The site on the F0F1 ATP synthase delta subunit from an uncultured Clostridium sp. posed a mixed chemical problem. Helices crowded with acidic side chains lay beside strands where charged and hydrophobic residues were interspersed, and a nanobody had to accommodate both surfaces. All structures and binding effects described here are model predictions, not experimental findings.

Target sequence: MYGFLDKRYALALYELAEEQSKVEDFIEDLREISSIIDESEDFKKILDNPKIGKKEKKKIFEDMFAGKTYDEIISFIGLLIDKGRISELDSMIEQFHLIYLERHSMLEGYVKSVIPLTDEEYDKLLGKLEKKYNKKVILKREIDKDILGGLYVKIGNEIMDGSLAGKYKAIRSVMFHSK

Starting nanobody: QVQLQESGGGLVQAGGSLTLSCAVSGLTLRNYILGWFRQAPGKEREFVAAIDGNNGITYYTDSVKGRFTISRDNAKNTVFLQMNSLKPEDTAVYYCAAQLTYTDYRGRSESSYRYWGQGTQVTVSS

This is the structural model for those sequences.
């Protein structure tokens, strides 16, 4: 169960960042590191190469990021490399972010629409969600023409699918399963 | 080190056009909401436009809709503001800014922006 171990490592790093009042800095640096790794074909080849030892992988990472981020983050990534778990970095960043949301009584989600929501529509939706959950809601707007119409909203683990595509799938499913 | 560097400002006649650029270093645009703000003499800094660096969703203050277009080039780490049909009331110092995406996805709140450029002057003569 990858999520349990990722949560433990993420919590340990989170508490270090919180003690220094640098949680937002750590989130930002972790996301930037992940993006650099994802966008560098050369770095991916190094990390995936079984002929390159873990000590050498750590040195290459340290040479790239030393002085550009916190020592705690460099040590954390080094630990992931030692454990052969660097592929779980994005999951651990997500766990770190979830801890942040929990400790600040926040929820994060997204709303998909075919055309951009107006600011008035967005504010009304946000207000309804904040009232429903009694928490601050951070709601990312996304365009998704595949929903065909209406709105698709996900908050935490809850989905409110008011899309035309969702309604069509439900009707089609009933038709195929009812004889 | 994060740096935002605006360029492209200047003097232009009413009805004219300018393109502002914001060269960004030390961050990956995909992870941020990028915005333009402006401050006219004697006034508070106000929101102009924003773009989500990941999915490209934009929005604008009402006074610039249809005249201004925000865009970005993630490969060049650069944000642009194309300003058309300029009016004297568009005269201001224009600031590029970057917001952490997990704090406010609307992009309008000045207090949500962590990084700021030095500003570039745009002057529109009648």

Residues are numbered sequentially along each chain, not by an antibody scheme. All mutations were made in the binder, each on the best design so far.

## Trial 1: Tyr102Trp

Tyr102, in CDR3, rested against the target's Ile27, His97 and Tyr100. Tryptophan here was predicted to improve binding and was carried forward. It kept those partners and added Glu24 and Arg31, probably because its larger ring covered more of the helical surface.

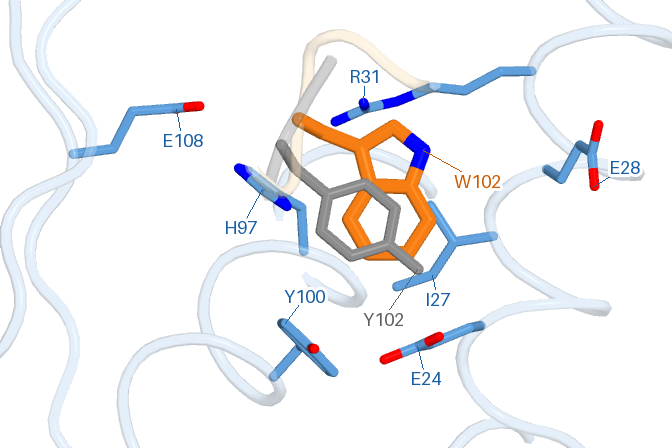
Tyr102Trp near target Ile27, Arg31, His97 and Tyr100, with the old side chain gray, the new one orange and target residues blue. Throughout, dashed lines are the polar contacts of just the one model drawn; the discussion ignores those that don't recur across predictions.

## Trial 2: Arg30Gly

In CDR1, Arg30 formed a salt bridge with the target's Glu39. Mutation to glycine was predicted to be very harmful, and no reliable pose emerged. Losing the charge pair and loosening the backbone may both have contributed.

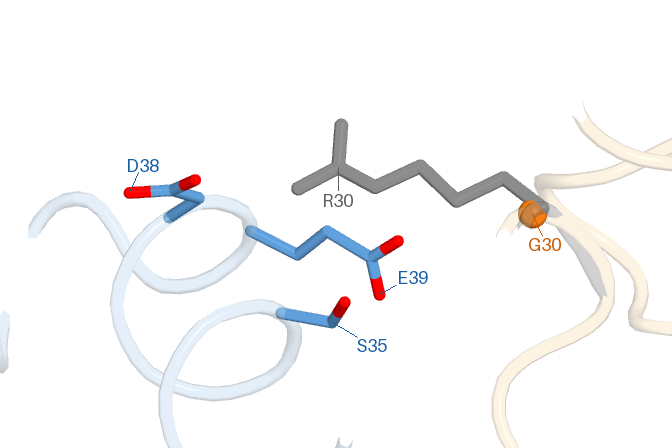
Arg30Gly laid onto the earlier design's pose, with target Ser35, Asp38 and Glu39.

## Trial 3: Arg108Leu

Arg108 of CDR3 paired with the target's Asp119. The leucine variant was inferior by the score and could not be placed with confidence. A hydrocarbon side chain presumably offered the carboxylate nothing to replace the lost charge.

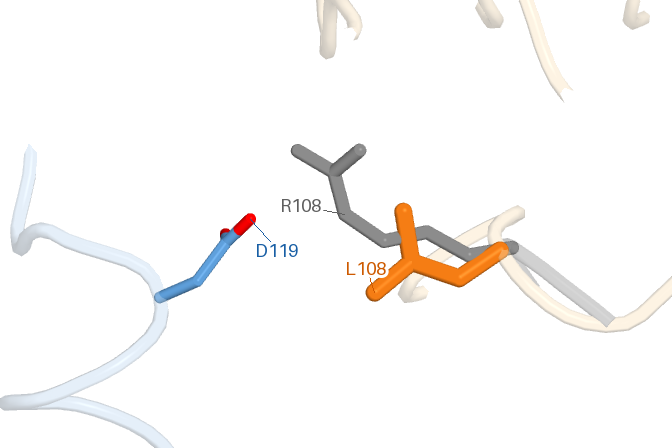
Arg108Leu laid onto the earlier design's pose, with target Asp119.

## Trial 4: Tyr105Glu

Tyr105, in CDR3, lay along the target strand at Ile138, Leu139 and Lys140. Glutamate was predicted to impair binding severely, leaving the pose uncertain. Despite the nearby lysine, a carboxylate was probably a poor substitute for a ring on this partly hydrophobic surface.

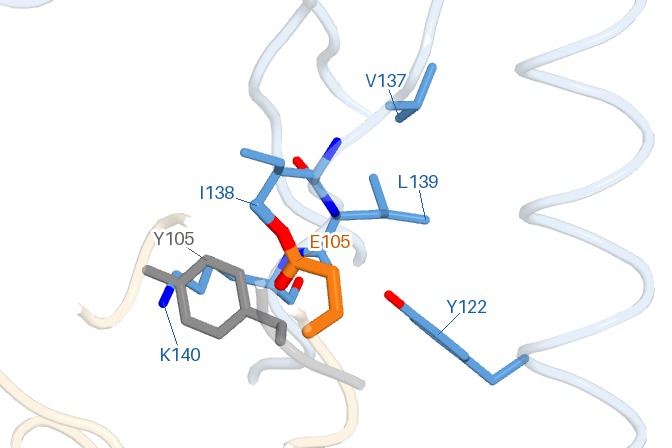
Tyr105Glu with target Tyr122 and Val137 through Arg141's neighbor Lys140.

## Trial 5: Arg30Ile

Isoleucine replaced the arginine that paired with the target's Glu39. The mutation was predicted to be harmful. Ile30 only grazed target Ser35, and the binder's Asn31 lost its hydrogen bond to Glu32. As with glycine, the missing positive charge was a likely cause.

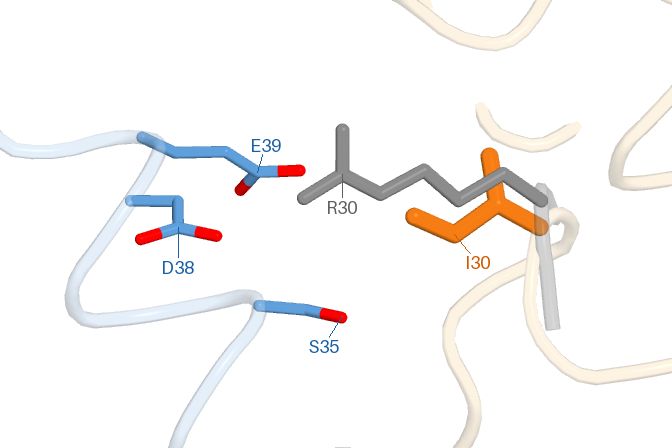
Arg30Ile with target Ser35, Asp38 and Glu39.

## Trial 6: Leu27Asn

Leu27 of CDR1 made only marginal contact with the target's Glu32. With asparagine, the design was far inferior by the score and had no dependable pose. So slight a contact did not explain this; the leucine may have supported the loop from within.

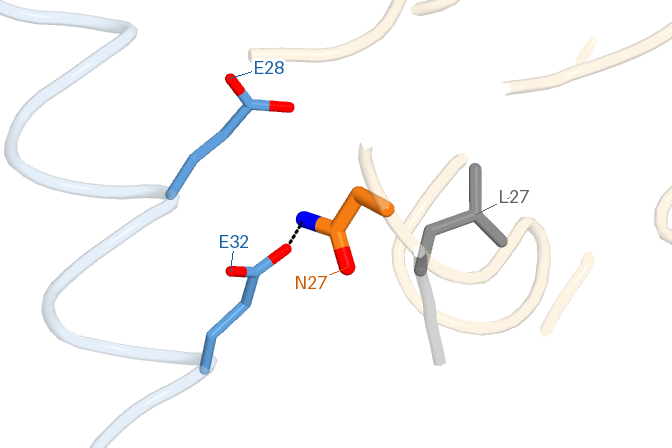
Leu27Asn with target Glu28 and Glu32.

## Trial 7: Arg114His

Arg114, late in CDR3, formed salt bridges with the target's Asp25 and Glu28. Histidine was predicted to impair binding greatly, and the complex could not be modelled confidently. Shorter and mostly uncharged at neutral pH, it probably could not serve the two carboxylates.

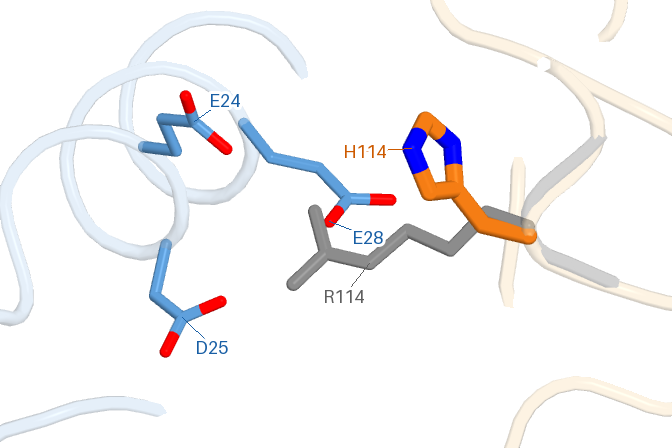
Arg114His laid onto the earlier design's pose, with target Glu24, Asp25 and Glu28.

## Trial 8: Gly107Pro

Gly107 of CDR3 had no persistent contact with the target. Proline was predicted to improve binding greatly, and this became the best design so far.

Pro107 also stayed clear of the target, but contacts shifted elsewhere. The binder's Asn31 gained packing and a hydrogen bond with Arg31, and Trp102 reached Ile93. Binder residues Asn31 and Tyr32 lost hydrogen bonds to Glu32, and Tyr105 left Ile138. Proline restricts the backbone, so it may have held CDR3 in a favorable shape.

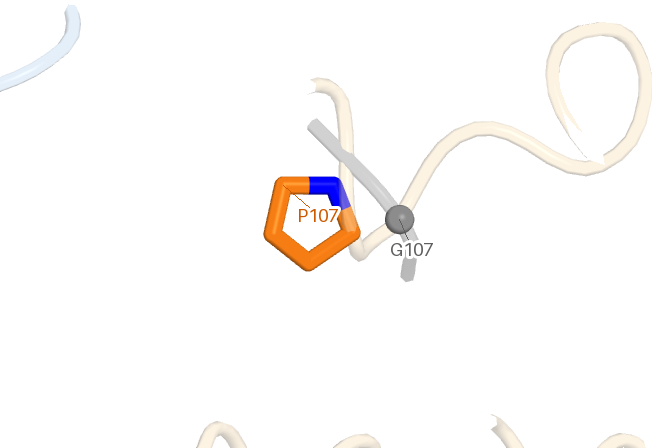
Gly107Pro, with no target residue close enough to be drawn.

## Trial 9: Tyr105Trp

Tyr105 now lay against the target's Leu139 and Lys140 and made a hydrogen bond, involving backbone, with Tyr122. Tryptophan was predicted to be very harmful and gave no trustworthy pose. Aromatic character alone seemed insufficient, perhaps because the larger ring did not fit.

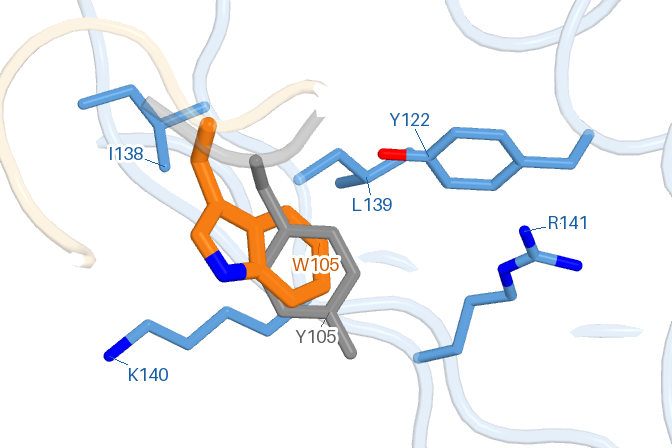
Tyr105Trp with target Tyr122, Ile138, Leu139 and Lys140.

## Trial 10: Arg106Tyr

Arg106 of CDR3 paired with the target's Glu130 and hydrogen-bonded to the Val137 backbone. By the score, tyrosine was inferior. It packed against Leu126, which apparently did not repay the lost polar bonds. The binder's Arg30 gained contacts with Ser35 and Asp38, while Asn31 lost its bond to Arg31 and Trp102 left Ile93.

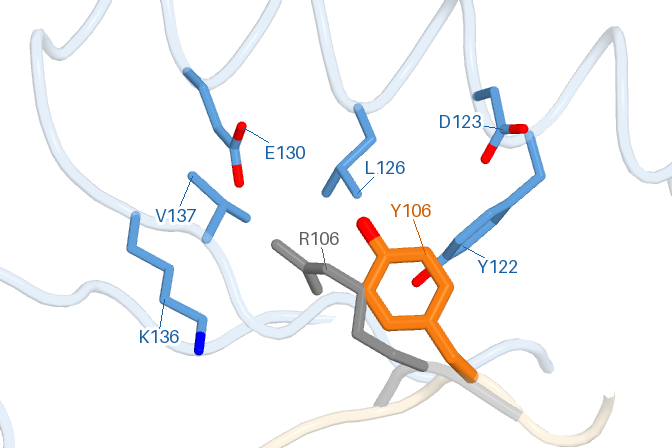
Arg106Tyr with target Leu126, Glu130 and Val137.

## Trial 11: Ile57Ser

In CDR2, Ile57 covered the target's Arg141, Glu142 and Ile143. Serine was predicted to impair binding. It barely reached Arg141, suggesting that this strand favored nonpolar bulk, which can pack against even the stems of charged side chains.

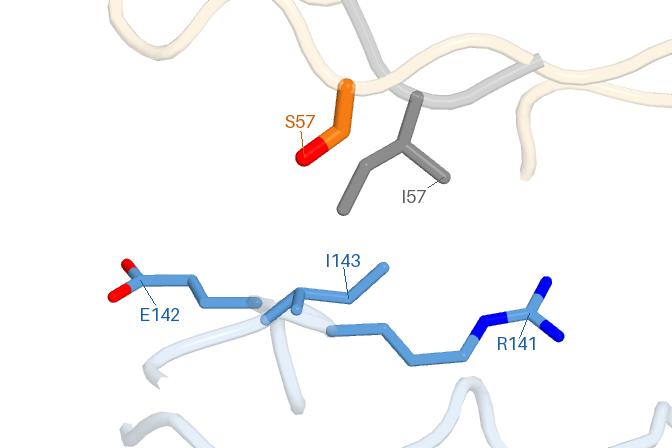
Ile57Ser with target Arg141, Glu142 and Ile143.

## Trial 12: Thr101Asn

Thr101 of CDR3 brushed the target's Glu108, Ile138 and Lys140. The asparagine mutation was predicted to be harmful, and only a faint contact with Lys140 remained. Among the binder's other residues, Arg30 gained Asp38, Asn31 traded a bond to Arg31 for one to Glu32, Trp102 left Ile93 and Thr103 left Ile27. No clear cause stood out, though the loop may have shifted.

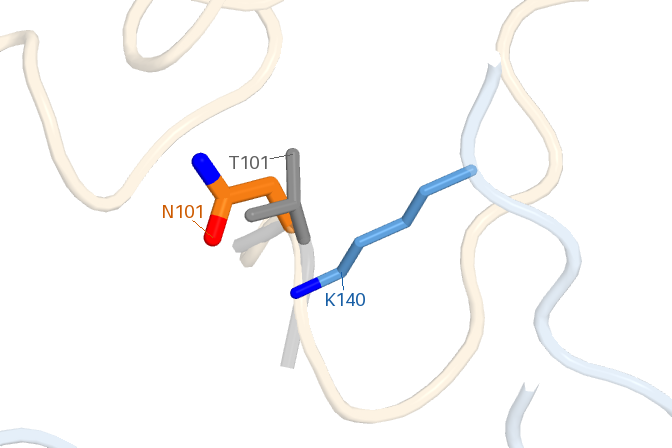
Thr101Asn with target Lys140.

## Trial 13: Asp104Glu

Asp104, in CDR3, formed a salt bridge with the target's Lys136. Glutamate, one methylene longer, was inferior by the score. It lost the bridge and merely skimmed Ile138, while the binder's Thr103 left Ile27. The pairing seemed to depend on length as well as charge.

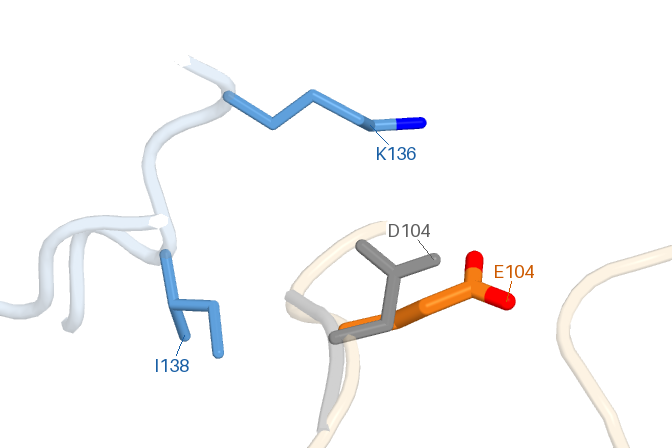
Asp104Glu with target Lys136 and Ile138.

## Trial 14: Trp102Tyr

Trp102 contacted the target's Ile27, Arg31, Ile93 and His97, with a backbone hydrogen bond to His97. Restoring tyrosine was predicted to be helpful, and the mutation was kept.

Tyr102 retained only the Arg31 and His97 contacts. The binder's Arg30 moved from Glu39 to Ser35 and Asp38, and Asn31 lost contact with Arg31. These changes did not readily explain the gain. Since Pro107 was the only difference in background from trial 1, the preferred ring probably depended on the loop's shape.

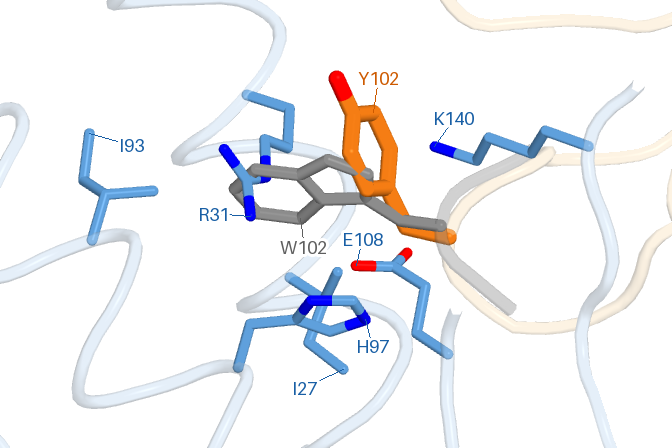
Trp102Tyr with target Ile27, Arg31, Ile93 and His97.

## Trial 15: Arg114Thr

Arg114 still bridged the target's Asp25 and Glu28. Threonine left the design far inferior by the score. It made no lasting target contact, and the binder's Thr103 lost Glu24. Together with histidine, this pointed to a need for a long, positively charged side chain.

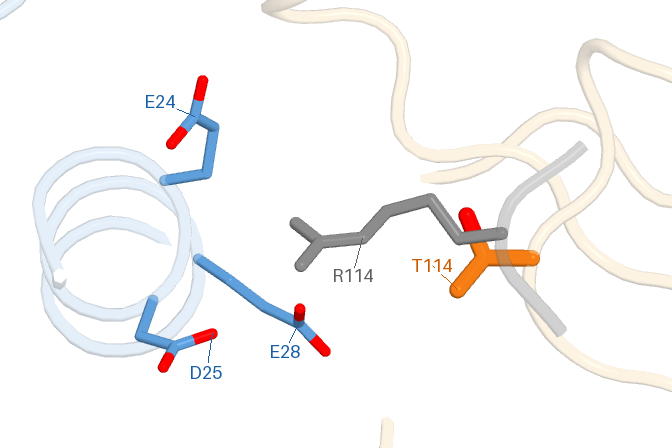
Arg114Thr with target Glu24, Asp25 and Glu28.

## Trial 16: Tyr105Ile

Tyr105 was resting on the target's Leu139 and Lys140. Isoleucine was predicted to impair binding sharply. It touched Ile138 and Lys140 but not Leu139. The binder's Arg30 regained Glu39 and stopped packing on Ser35, while Asn31 bonded to Glu32 again. With acidic, larger aromatic and aliphatic replacements all faring badly, tyrosine's particular shape probably mattered.

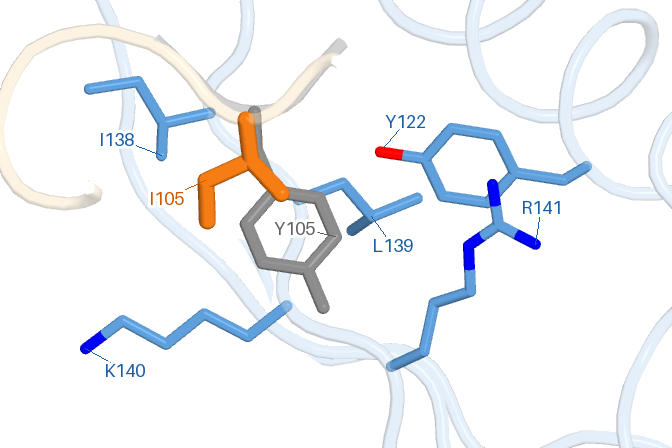
Tyr105Ile with target Ile138, Leu139 and Lys140.

## Trial 17: Tyr102Leu

Tyr102 lay against the target's Arg31 and His97. Leucine was predicted to be harmful, although it kept both contacts and the backbone hydrogen bond and added Ile27. The binder's Asn31 regained packing with Arg31, while Arg30 lost Ser35. A flat aromatic ring may have suited the arginine and histidine better than a branched chain did.

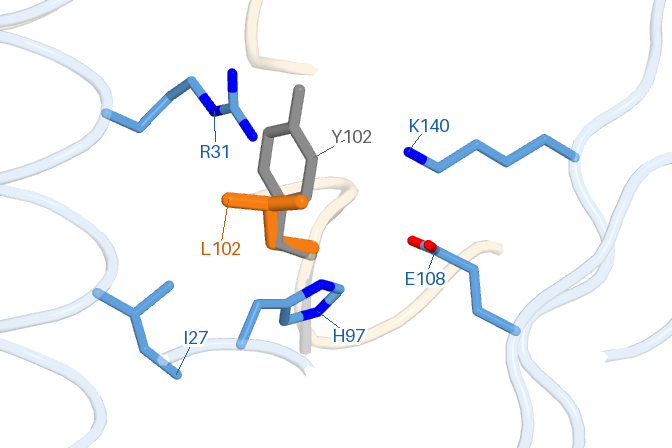
Tyr102Leu with target Ile27, Arg31 and His97.

## The final design

The best design overall came from trial 14. With position 102 back to tyrosine, it differed from the start only by Gly107Pro. It was far superior by the score, and its interface was predicted with confidence.

Final sequence: QVQLQESGGGLVQAGGSLTLSCAVSGLTLRNYILGWFRQAPGKEREFVAAIDGNNGITYYTDSVKGRFTISRDNAKNTVFLQMNSLKPEDTAVYYCAAQLTYTDYRPRSESSYRYWGQGTQVTVSS

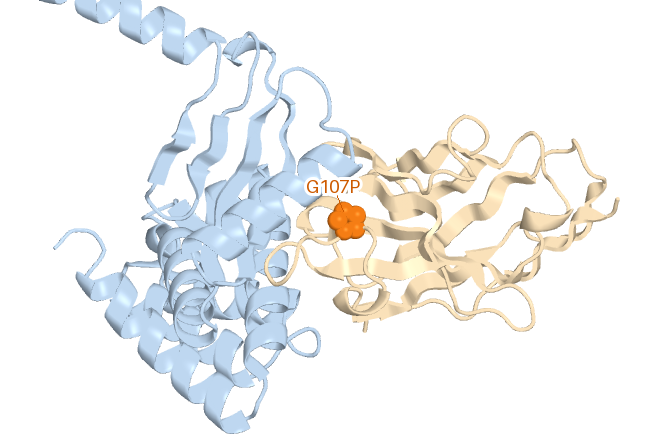
The final complex, with the target pale blue, the binder pale orange and the side chain that differs from the start as orange spheres.

## What the target favors

The predictions favored arginines facing the target's acids: binder position 114 at Asp25 and Glu28, 30 at Asp38 or Glu39, 106 at Glu130 and 108 at Asp119. Opposite the target's Lys136, they preferred a short aspartate at 104.

For packing, they favored tyrosine at 105 against Leu139 and Lys140, isoleucine at 57 along Arg141 to Ile143, and an aromatic ring at 102 beside Arg31 and His97. The binder's Thr28, Asn31, Tyr32, Asn55 and Tyr115 supplied further hydrogen bonds but were never varied.

Residues with little or no target contact also mattered. Proline was favored at 107, with tyrosine rather than tryptophan at 102 once it was present, and Leu27 and Thr101 were preferred to asparagine. The predictions argued against neutralizing the arginines, replacing Tyr105, shrinking Ile57 or assuming that a chemically similar side chain would fit.